# Reading a Helical Binder Against a Mycobacterial Anti-Sigma Factor Antagonist

## The starting design

The target is an anti-sigma factor antagonist from Mycobacterium, possibly one domain of the full protein. Proteins of this family help control sigma factors by engaging the anti-sigma factors that restrain them.

Target sequence: METDVELDAAQQNPAVSPRSDDVAERLQTNTVRRGSGAILYARGEVDAYTLATWRQVLCETADASCVRGPVIVDITGLDCISCSGLAALANQANTCREQGSDLVVVSRAAIAHRVAAATGLDVRTALRNRS

The binder is a helical minibinder of 92 residues, rich in lysine and glutamate.

Starting design: SMPKWKKKIIKLLKKTKKDIEKNANDENAKDAKKAIKKIDELIEQVKKEEDKKKAIKKLIDIALSLAAKYPEFREPIYQLIFDLLEMEEKAN

Computed backbone of the complex, before any changes:
Amino acid sequence: METDVELDAAQQNPAVSPRSDDVAERLQTNTVRRGSGAILYARGEVDAYTLATWRQVLCETADASCVRGPVIVDITGLDCISCSGLAALANQANTCREQGSDLVVVSRAAIAHRVAAATGLDVRTALRNRS
Amino acid sequence: SMPKWKKKIIKLLKKTKKDIEKNANDENAKDAKKAIKKIDELIEQVKKEEDKKKAIKKLIDIALSLAAKYPEFREPIYQLIFDLLEMEEKAN
Repeated sequence: METDVELDAAQQNPAVSPRSDDVAERLQTNTVRRGSGAILYARGEVDAYTLATWRQVLCETADASCVRGPVIVDITGLDCISCSGLAALANQANTCREQGSDLVVVSRAAIAHRVAAATGLDVRTALRNRS
Repeated sequence: SMPKWKKKIIKLLKKTKKDIEKNANDENAKDAKKAIKKIDELIEQVKKEEDKKKAIKKLIDIALSLAAKYPEFREPIYQLIFDLLEMEEKAN
């Protein structure tokens, strides 16, 4: 009764259908409010499929109506981040600076080098430490 | 006698140690000990620093690296960073 009961490979292997659920599986985020500041934890991938979500989460985490203090963006859990993802991060850091707050990034060394090289932003990262 | 800003930073560093100890368990005890040792080193460095703004910027940079290295203790380290950033803002 195995094959005639269930649908074909499309139902058992829905890997070819990009959906909002696929975006949630590729990029997972969690925002925590701390006093007047906020922390964004991110894991997974920031790429063409998740870029819109990445921008939205950055904007929401740093929303000036809720956050007056520093914003920490912890990307140590990201497997990759595209050039457009880095640009979104840099743009949000500029927005925070204009509002009188700081955006600081916590990253693994490999990703942190790309943040510094691609953006030129004075973002506080782990780049100067070997870890 | 020690300047007020140094006393405050040392108090923040000691609080961070206490919070790391509170989060320590059998599985992470080795990492907790290493993180606490690094914080003790930072306390000694703060005692020697003469420029408040330079000290705060160095501490934030090192704390960011420490959080990346010991992710299980990120929460107390991020609280330290928030507190240091508040001190930096008031230095205007």

Every structure and every change in binding described here is computed by a model that scores predicted interfaces; none is measured. For the starting design, the model does not settle on one way of placing the binder against the target. Its contacts therefore cannot be read residue by residue. Each variant below is built on the running best, which at first is this starting design.

## Across helices 3 and 4

The first variant carries serine in place of Ala68 and tyrosine in place of Lys69, both on helix 3, with tryptophan in place of Tyr78 on helix 4. In this variant, recognition of the target is predicted to be poorer, and the starting design remains the running best. Neither binder has a dependable placement, so no contact explains the result, and the three changes cannot be told apart.

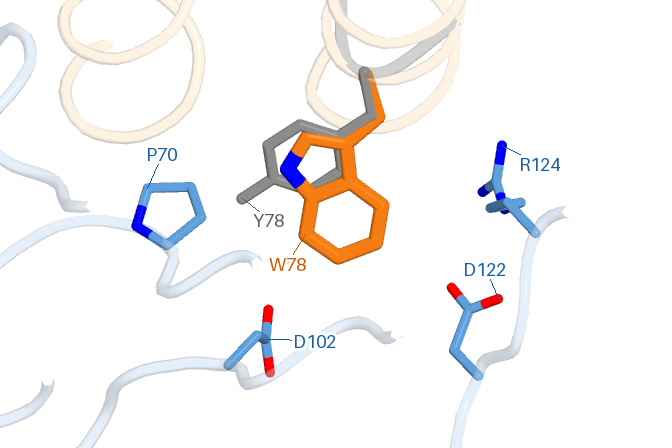
Tryptophan in place of Tyr78, with the old side chain in gray, the new one in orange and the target's Pro70, Asp102, Asp122 and Arg124 in blue; the old binder is laid onto the new pose. Dashes in these pictures mark polar contacts in a single prediction; the text goes by what most predictions agree on, which may be fewer bonds.

Consider tyrosine in place of Phe82 together with valine in place of Glu88, both on helix 4, a pair predicted to worsen binding. The running best is unchanged. One change adds a hydroxyl to an aromatic ring; the other swaps a negative charge for a small hydrophobic group. With the placement still unsettled, the contacts cannot say which matters.

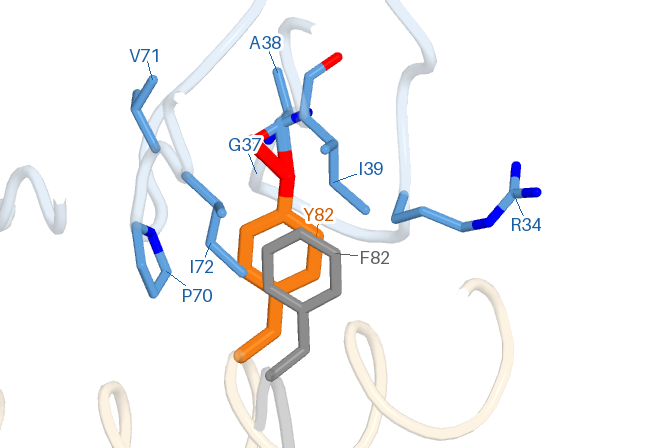
Tyrosine in place of Phe82, near the target's Arg34, Gly37, Ala38, Ile39, Pro70, Val71 and Ile72.

The next variant has a single change, threonine in place of Leu64 on helix 3. For the binder in complex with the target, this is predicted to be a strongly affinity-enhancing change, and it becomes the running best. The model now places the binder with confidence, and Thr64 rests against the target's Val106. Threonine is smaller than leucine, which may let helix 3 sit more comfortably here. That is only an inference, because the earlier placement offers nothing reliable to compare.

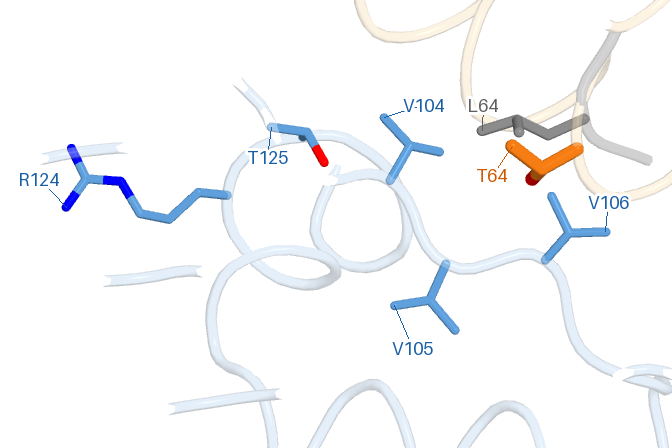
Threonine in place of Leu64, near the target's Val104, Val105, Val106, Arg124 and Thr125.

## The shared face of the two helices

Three changes come together next: glutamate in place of Asp61 on helix 3, and glutamate in place of Tyr78 and tryptophan in place of Phe82 on helix 4. In this variant, recognition of the target is predicted to be far poorer, so the Thr64 design stays the running best. There, Tyr78 lies against the target's Ile39, Tyr41, Ile72, Asp74 and Val106 and hydrogen-bonds to Asp74, while Phe82 covers Arg34, Ile39, Pro70 and Ile72. Asp61 makes no steady contact. The variant loses its dependable placement. A charged glutamate suits the hydrophobic part of Tyr78's surroundings badly, and its charge matches that of Asp74, but the variant does not separate this from the tryptophan change.

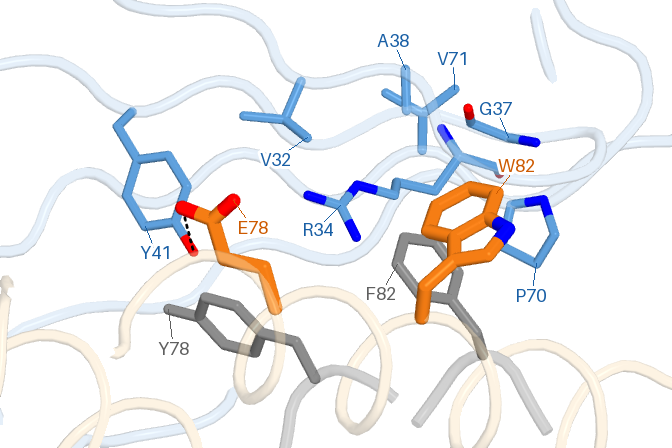
Glutamate in place of Tyr78 and tryptophan in place of Phe82, near the target's Val32, Arg34, Gly37, Ala38, Tyr41, Pro70 and Val71.

Consider valine in place of Ile81 on helix 4, which is predicted to worsen binding; the running best is kept. Both side chains rest on the target's Ile72. The binder settles differently, however, and Ile60 on helix 3 gives up its contact with the target's Val104. Valine is slightly smaller, so it may fill the space less well.

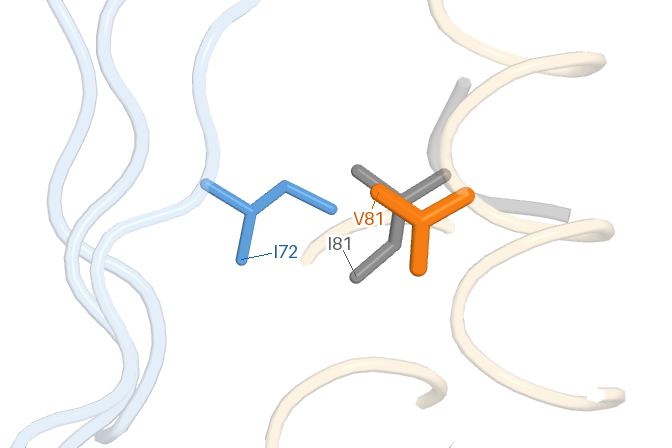
Valine in place of Ile81, beside the target's Ile72.

Next comes histidine in place of Glu75, also on helix 4. For the binder in complex with the target, this is predicted to be an affinity-reducing change, and it is not carried forward. Glu75 forms a salt bridge with the target's Arg34, whereas His75 only grazes that residue and the binder moves. The likely reason is the loss of a negative charge opposite a positive one.

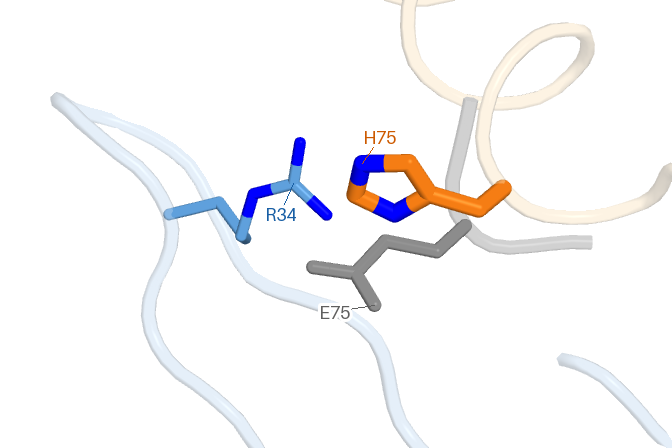
Histidine in place of Glu75, beside the target's Arg34.

On helix 3, isoleucine takes the place of Ala67. In this variant, recognition of the target is predicted to be far poorer, leaving the running best as it was. Ala67 has only a light contact with the target's Val106, and with isoleucine the model no longer finds a dependable placement. The added bulk probably has no room where the helix comes close to the target.

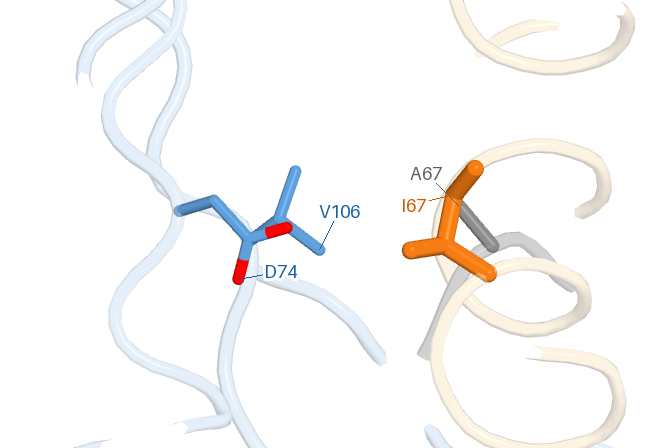
Isoleucine in place of Ala67, near the target's Asp74 and Val106.

## Around the target's Arg34

Consider glutamate in place of Asp61 on helix 3 with aspartate in place of Gln79 on helix 4, a pair predicted to improve binding. Both are carried forward in a new running best. Gln79 merely brushes the target's Arg34, while Asp79 forms a salt bridge with it. Residue 61 has no steady contact before or after. The new charge pairing is a plausible source of the gain, though the pair was not split to test it.

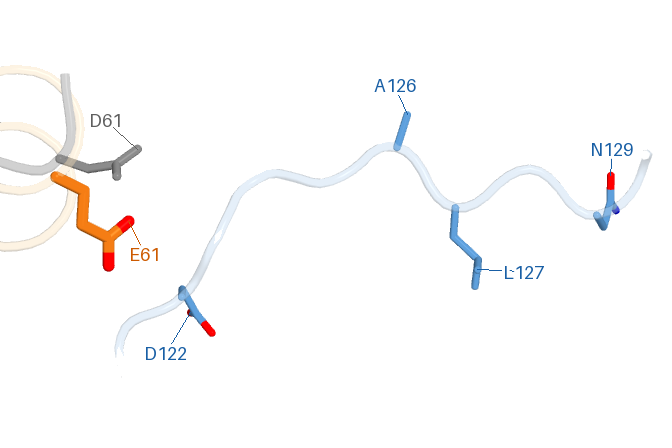
Glutamate in place of Asp61, near the target's Asp122, Ala126, Leu127 and Asn129.

Methionine in place of Tyr78 is now tried alone. For the binder in complex with the target, this is predicted to be a strongly affinity-reducing change, and the running best stands. Tyr78 has kept its broad contact with Ile39, Tyr41, Ile72, Asp74 and Val106 of the target, and its hydrogen bond to Asp74. With methionine, the confident placement is gone. Methionine is hydrophobic but has neither an aromatic ring nor a hydroxyl, so greasiness alone seems not to be enough.

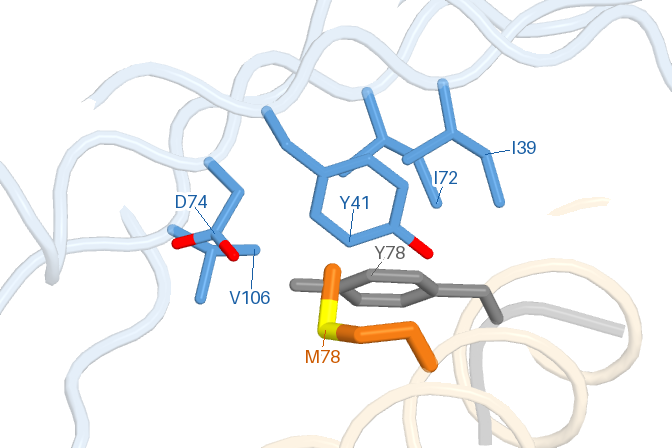
Methionine in place of Tyr78, near the target's Ile39, Tyr41, Ile72, Asp74 and Val106.

One turn further along helix 4, methionine replaces Phe82. In this variant, recognition of the target is predicted to be far poorer, and the change is dropped. Met82 still lies against the target's Gly37, Ala38, Ile39, Pro70 and Ile72, but it loses Phe82's contact with Arg34. Elsewhere, the binder's Arg74 comes near the target's Arg43, placing two positive charges close together. The missing aromatic ring may matter, although so much contact survives that the size of the drop is not fully explained.

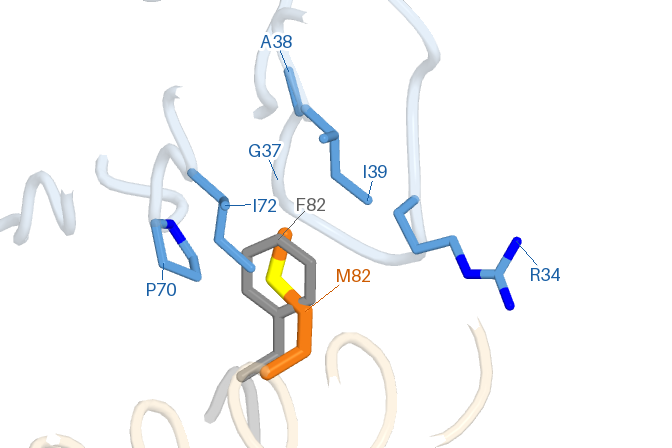
Methionine in place of Phe82, near the target's Arg34, Gly37, Ala38, Ile39, Pro70 and Ile72.

## The polar edge at Tyr41 and Asp74

Consider tryptophan in place of Glu61 on helix 3 and lysine in place of Tyr78 on helix 4, predicted together to worsen binding greatly. The running best is retained. Trp61 gains contact with the target's Asp122 and Val123. Lys78 forms a salt bridge with Asp74 but keeps only Ile72 from Tyr78's hydrophobic surroundings. The binder also moves, and its Arg74 loses both its salt bridge with the target's Asp74 and its contact with Tyr41. A new charge pair apparently does not repay what is lost, though the two changes remain entangled.

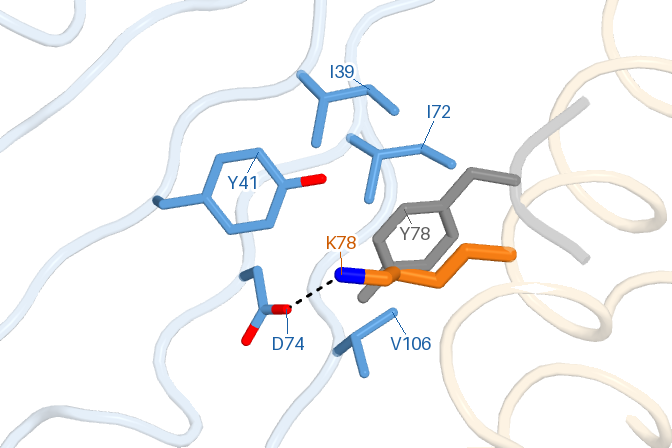
Lysine in place of Tyr78, near the target's Ile39, Tyr41, Ile72, Asp74 and Val106.

Valine in place of Arg74, at the start of helix 4, comes next. For the binder in complex with the target, this is predicted to be a strongly affinity-reducing change, so Arg74 stays. Arg74 rests on the target's Tyr41 and forms a salt bridge with Asp74; Val74 touches Tyr41 only lightly, and the binder shifts. Valine has no charge to offer Asp74, which probably accounts for much of the loss.

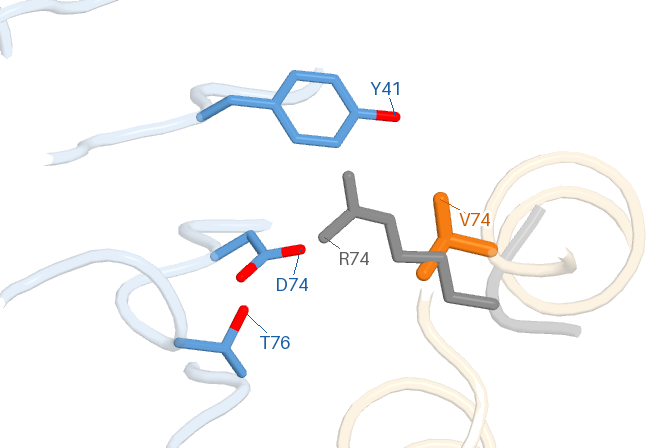
Valine in place of Arg74, near the target's Tyr41, Asp74 and Thr76.

The following variant has alanine in place of Glu61 and tyrosine in place of Glu75. In this variant, recognition of the target is predicted to be far poorer, and neither change is kept. Residue 61 again has no steady contact. Glu75 lightly touches the target's Arg34 and Tyr41, whereas Tyr75 lies firmly on Tyr41 as the binder shifts. The added aromatic contact does not bring a predicted gain, perhaps because the negative charge near Arg34 is gone.

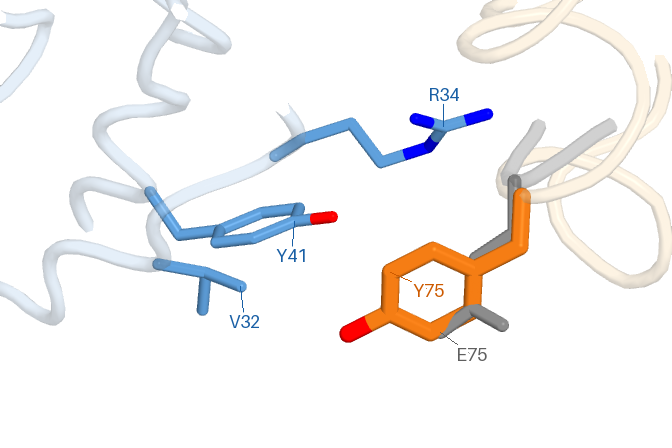
Tyrosine in place of Glu75, near the target's Val32, Arg34 and Tyr41.

Consider three changes together: tyrosine in place of Lys58 on helix 3, and lysine in place of both Arg74 and Glu88 on helix 4. The set is predicted to improve binding and becomes the running best. Lys74 keeps the salt bridge with the target's Asp74 but gives up Arg74's contact with Tyr41, while Glu75 gains a hydrogen bond to Tyr41. Glu88 had sat near Asp102, negative beside negative; Lys88 forms a salt bridge with it. Residue 58 has no steady contact. Reversing the charge at 88 is a reasonable explanation, but no variant isolates it.

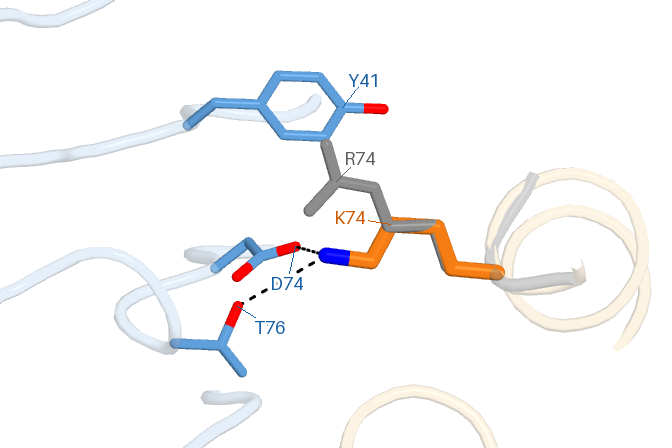
Lysine in place of Arg74, near the target's Tyr41, Asp74 and Thr76.

## From the helix 3 contact to the Pro70 and Asp102 end

Glycine now replaces Ala68 on helix 3. For the binder in complex with the target, this is predicted to be an affinity-neutral change, and the running best is not replaced. Both residues touch the target's Thr76, Val106 and Ser107 only lightly. Small contacts are exchanged elsewhere, with some gained and others lost. Removing one methyl group from a lightly used position fits a result so close to even.

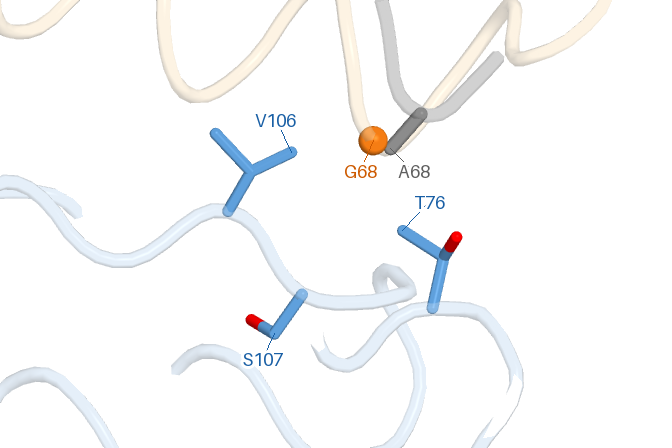
Glycine in place of Ala68, near the target's Thr76, Val106 and Ser107.

Toward the other end of helix 4, tryptophan takes the place of Leu85. In this variant, recognition of the target is predicted to be far poorer, and leucine is retained. Leu85 lies against the target's Pro70, Asp102 and Val104. Trp85 reaches Gly69 and Ser101 but loses Val104, and the binder moves, with Ile60 and Ile81 also leaving Val104. The larger side chain probably cannot fit without disturbing its neighbors.

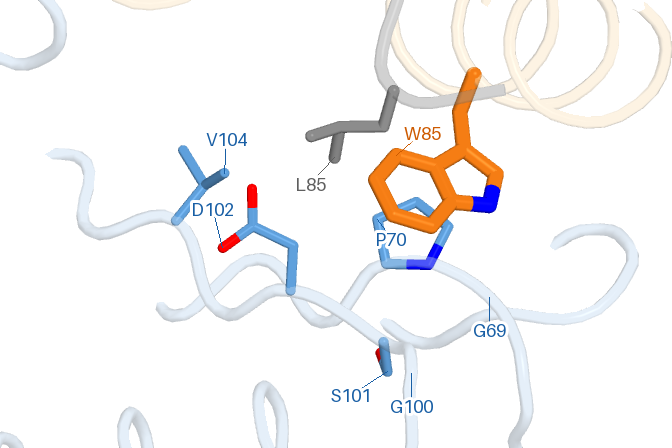
Tryptophan in place of Leu85, near the target's Gly69, Pro70, Gly100, Ser101, Asp102 and Val104.

Consider leucine in place of Tyr78, lysine in place of Glu86 and glutamine in place of Glu89, all on helix 4 and together predicted to worsen binding. The running best holds. Leu78 still covers the target's Ile39, Tyr41 and Ile72, but loses Asp74, with its hydrogen bond, and Val106. Lys86 and Gln89 add only light touches, although Gln89 removes a negative charge from beside Asp102. Losing tyrosine's polar contact is a likely cost, but the three changes are not separated.

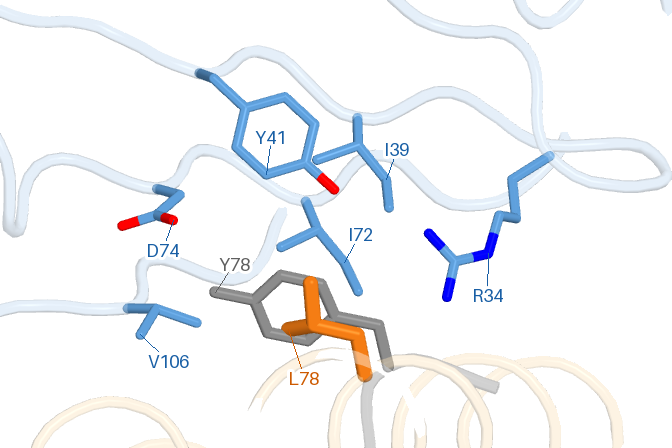
Leucine in place of Tyr78, near the target's Arg34, Ile39, Tyr41, Ile72, Asp74 and Val106.

## What this target wants from a binder

The overall best is the design with Tyr58, Glu61, Thr64, Lys74, Asp79 and Lys88, predicted to bind far better than the starting design.

Final design: SMPKWKKKIIKLLKKTKKDIEKNANDENAKDAKKAIKKIDELIEQVKKEEDKKKAIKYLIEIATSLAAKYPEFKEPIYDLIFDLLEMKEKAN

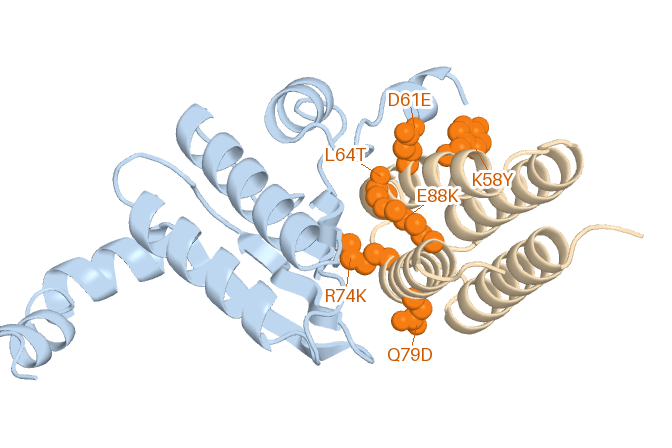
The whole final complex, with the target in pale blue, the binder in pale orange and the side chains that differ from the start as orange spheres.

The predictions favor a hydrophobic stripe on helix 4 with charged residues around it. Tyr78 is its center: it combines broad contact with a hydrogen bond to the target's Asp74, and every replacement tried is predicted to be poorer, though only methionine was tested alone. Phe82 should stay aromatic and, as far as the combined variants show, stay phenylalanine. Ile81 and Leu85 favor their present size, since a smaller residue at 81 and a larger one at 85 are both predicted to hurt.

Charges should oppose those of the target. The predictions favor a negative residue at 75, and probably at 79, facing Arg34; a positive one at 74 facing Asp74; and probably a positive one at 88 facing Asp102. The doubt at 79 and 88 remains because those changes came in company.

Helix 3 favors small residues where it meets the target: threonine at 64, alanine at 67, and alanine or glycine at 68. What to avoid is bulk at 67 or 85, loss of charge at 74 or 75, and any exchange of Tyr78 that keeps only part of its role.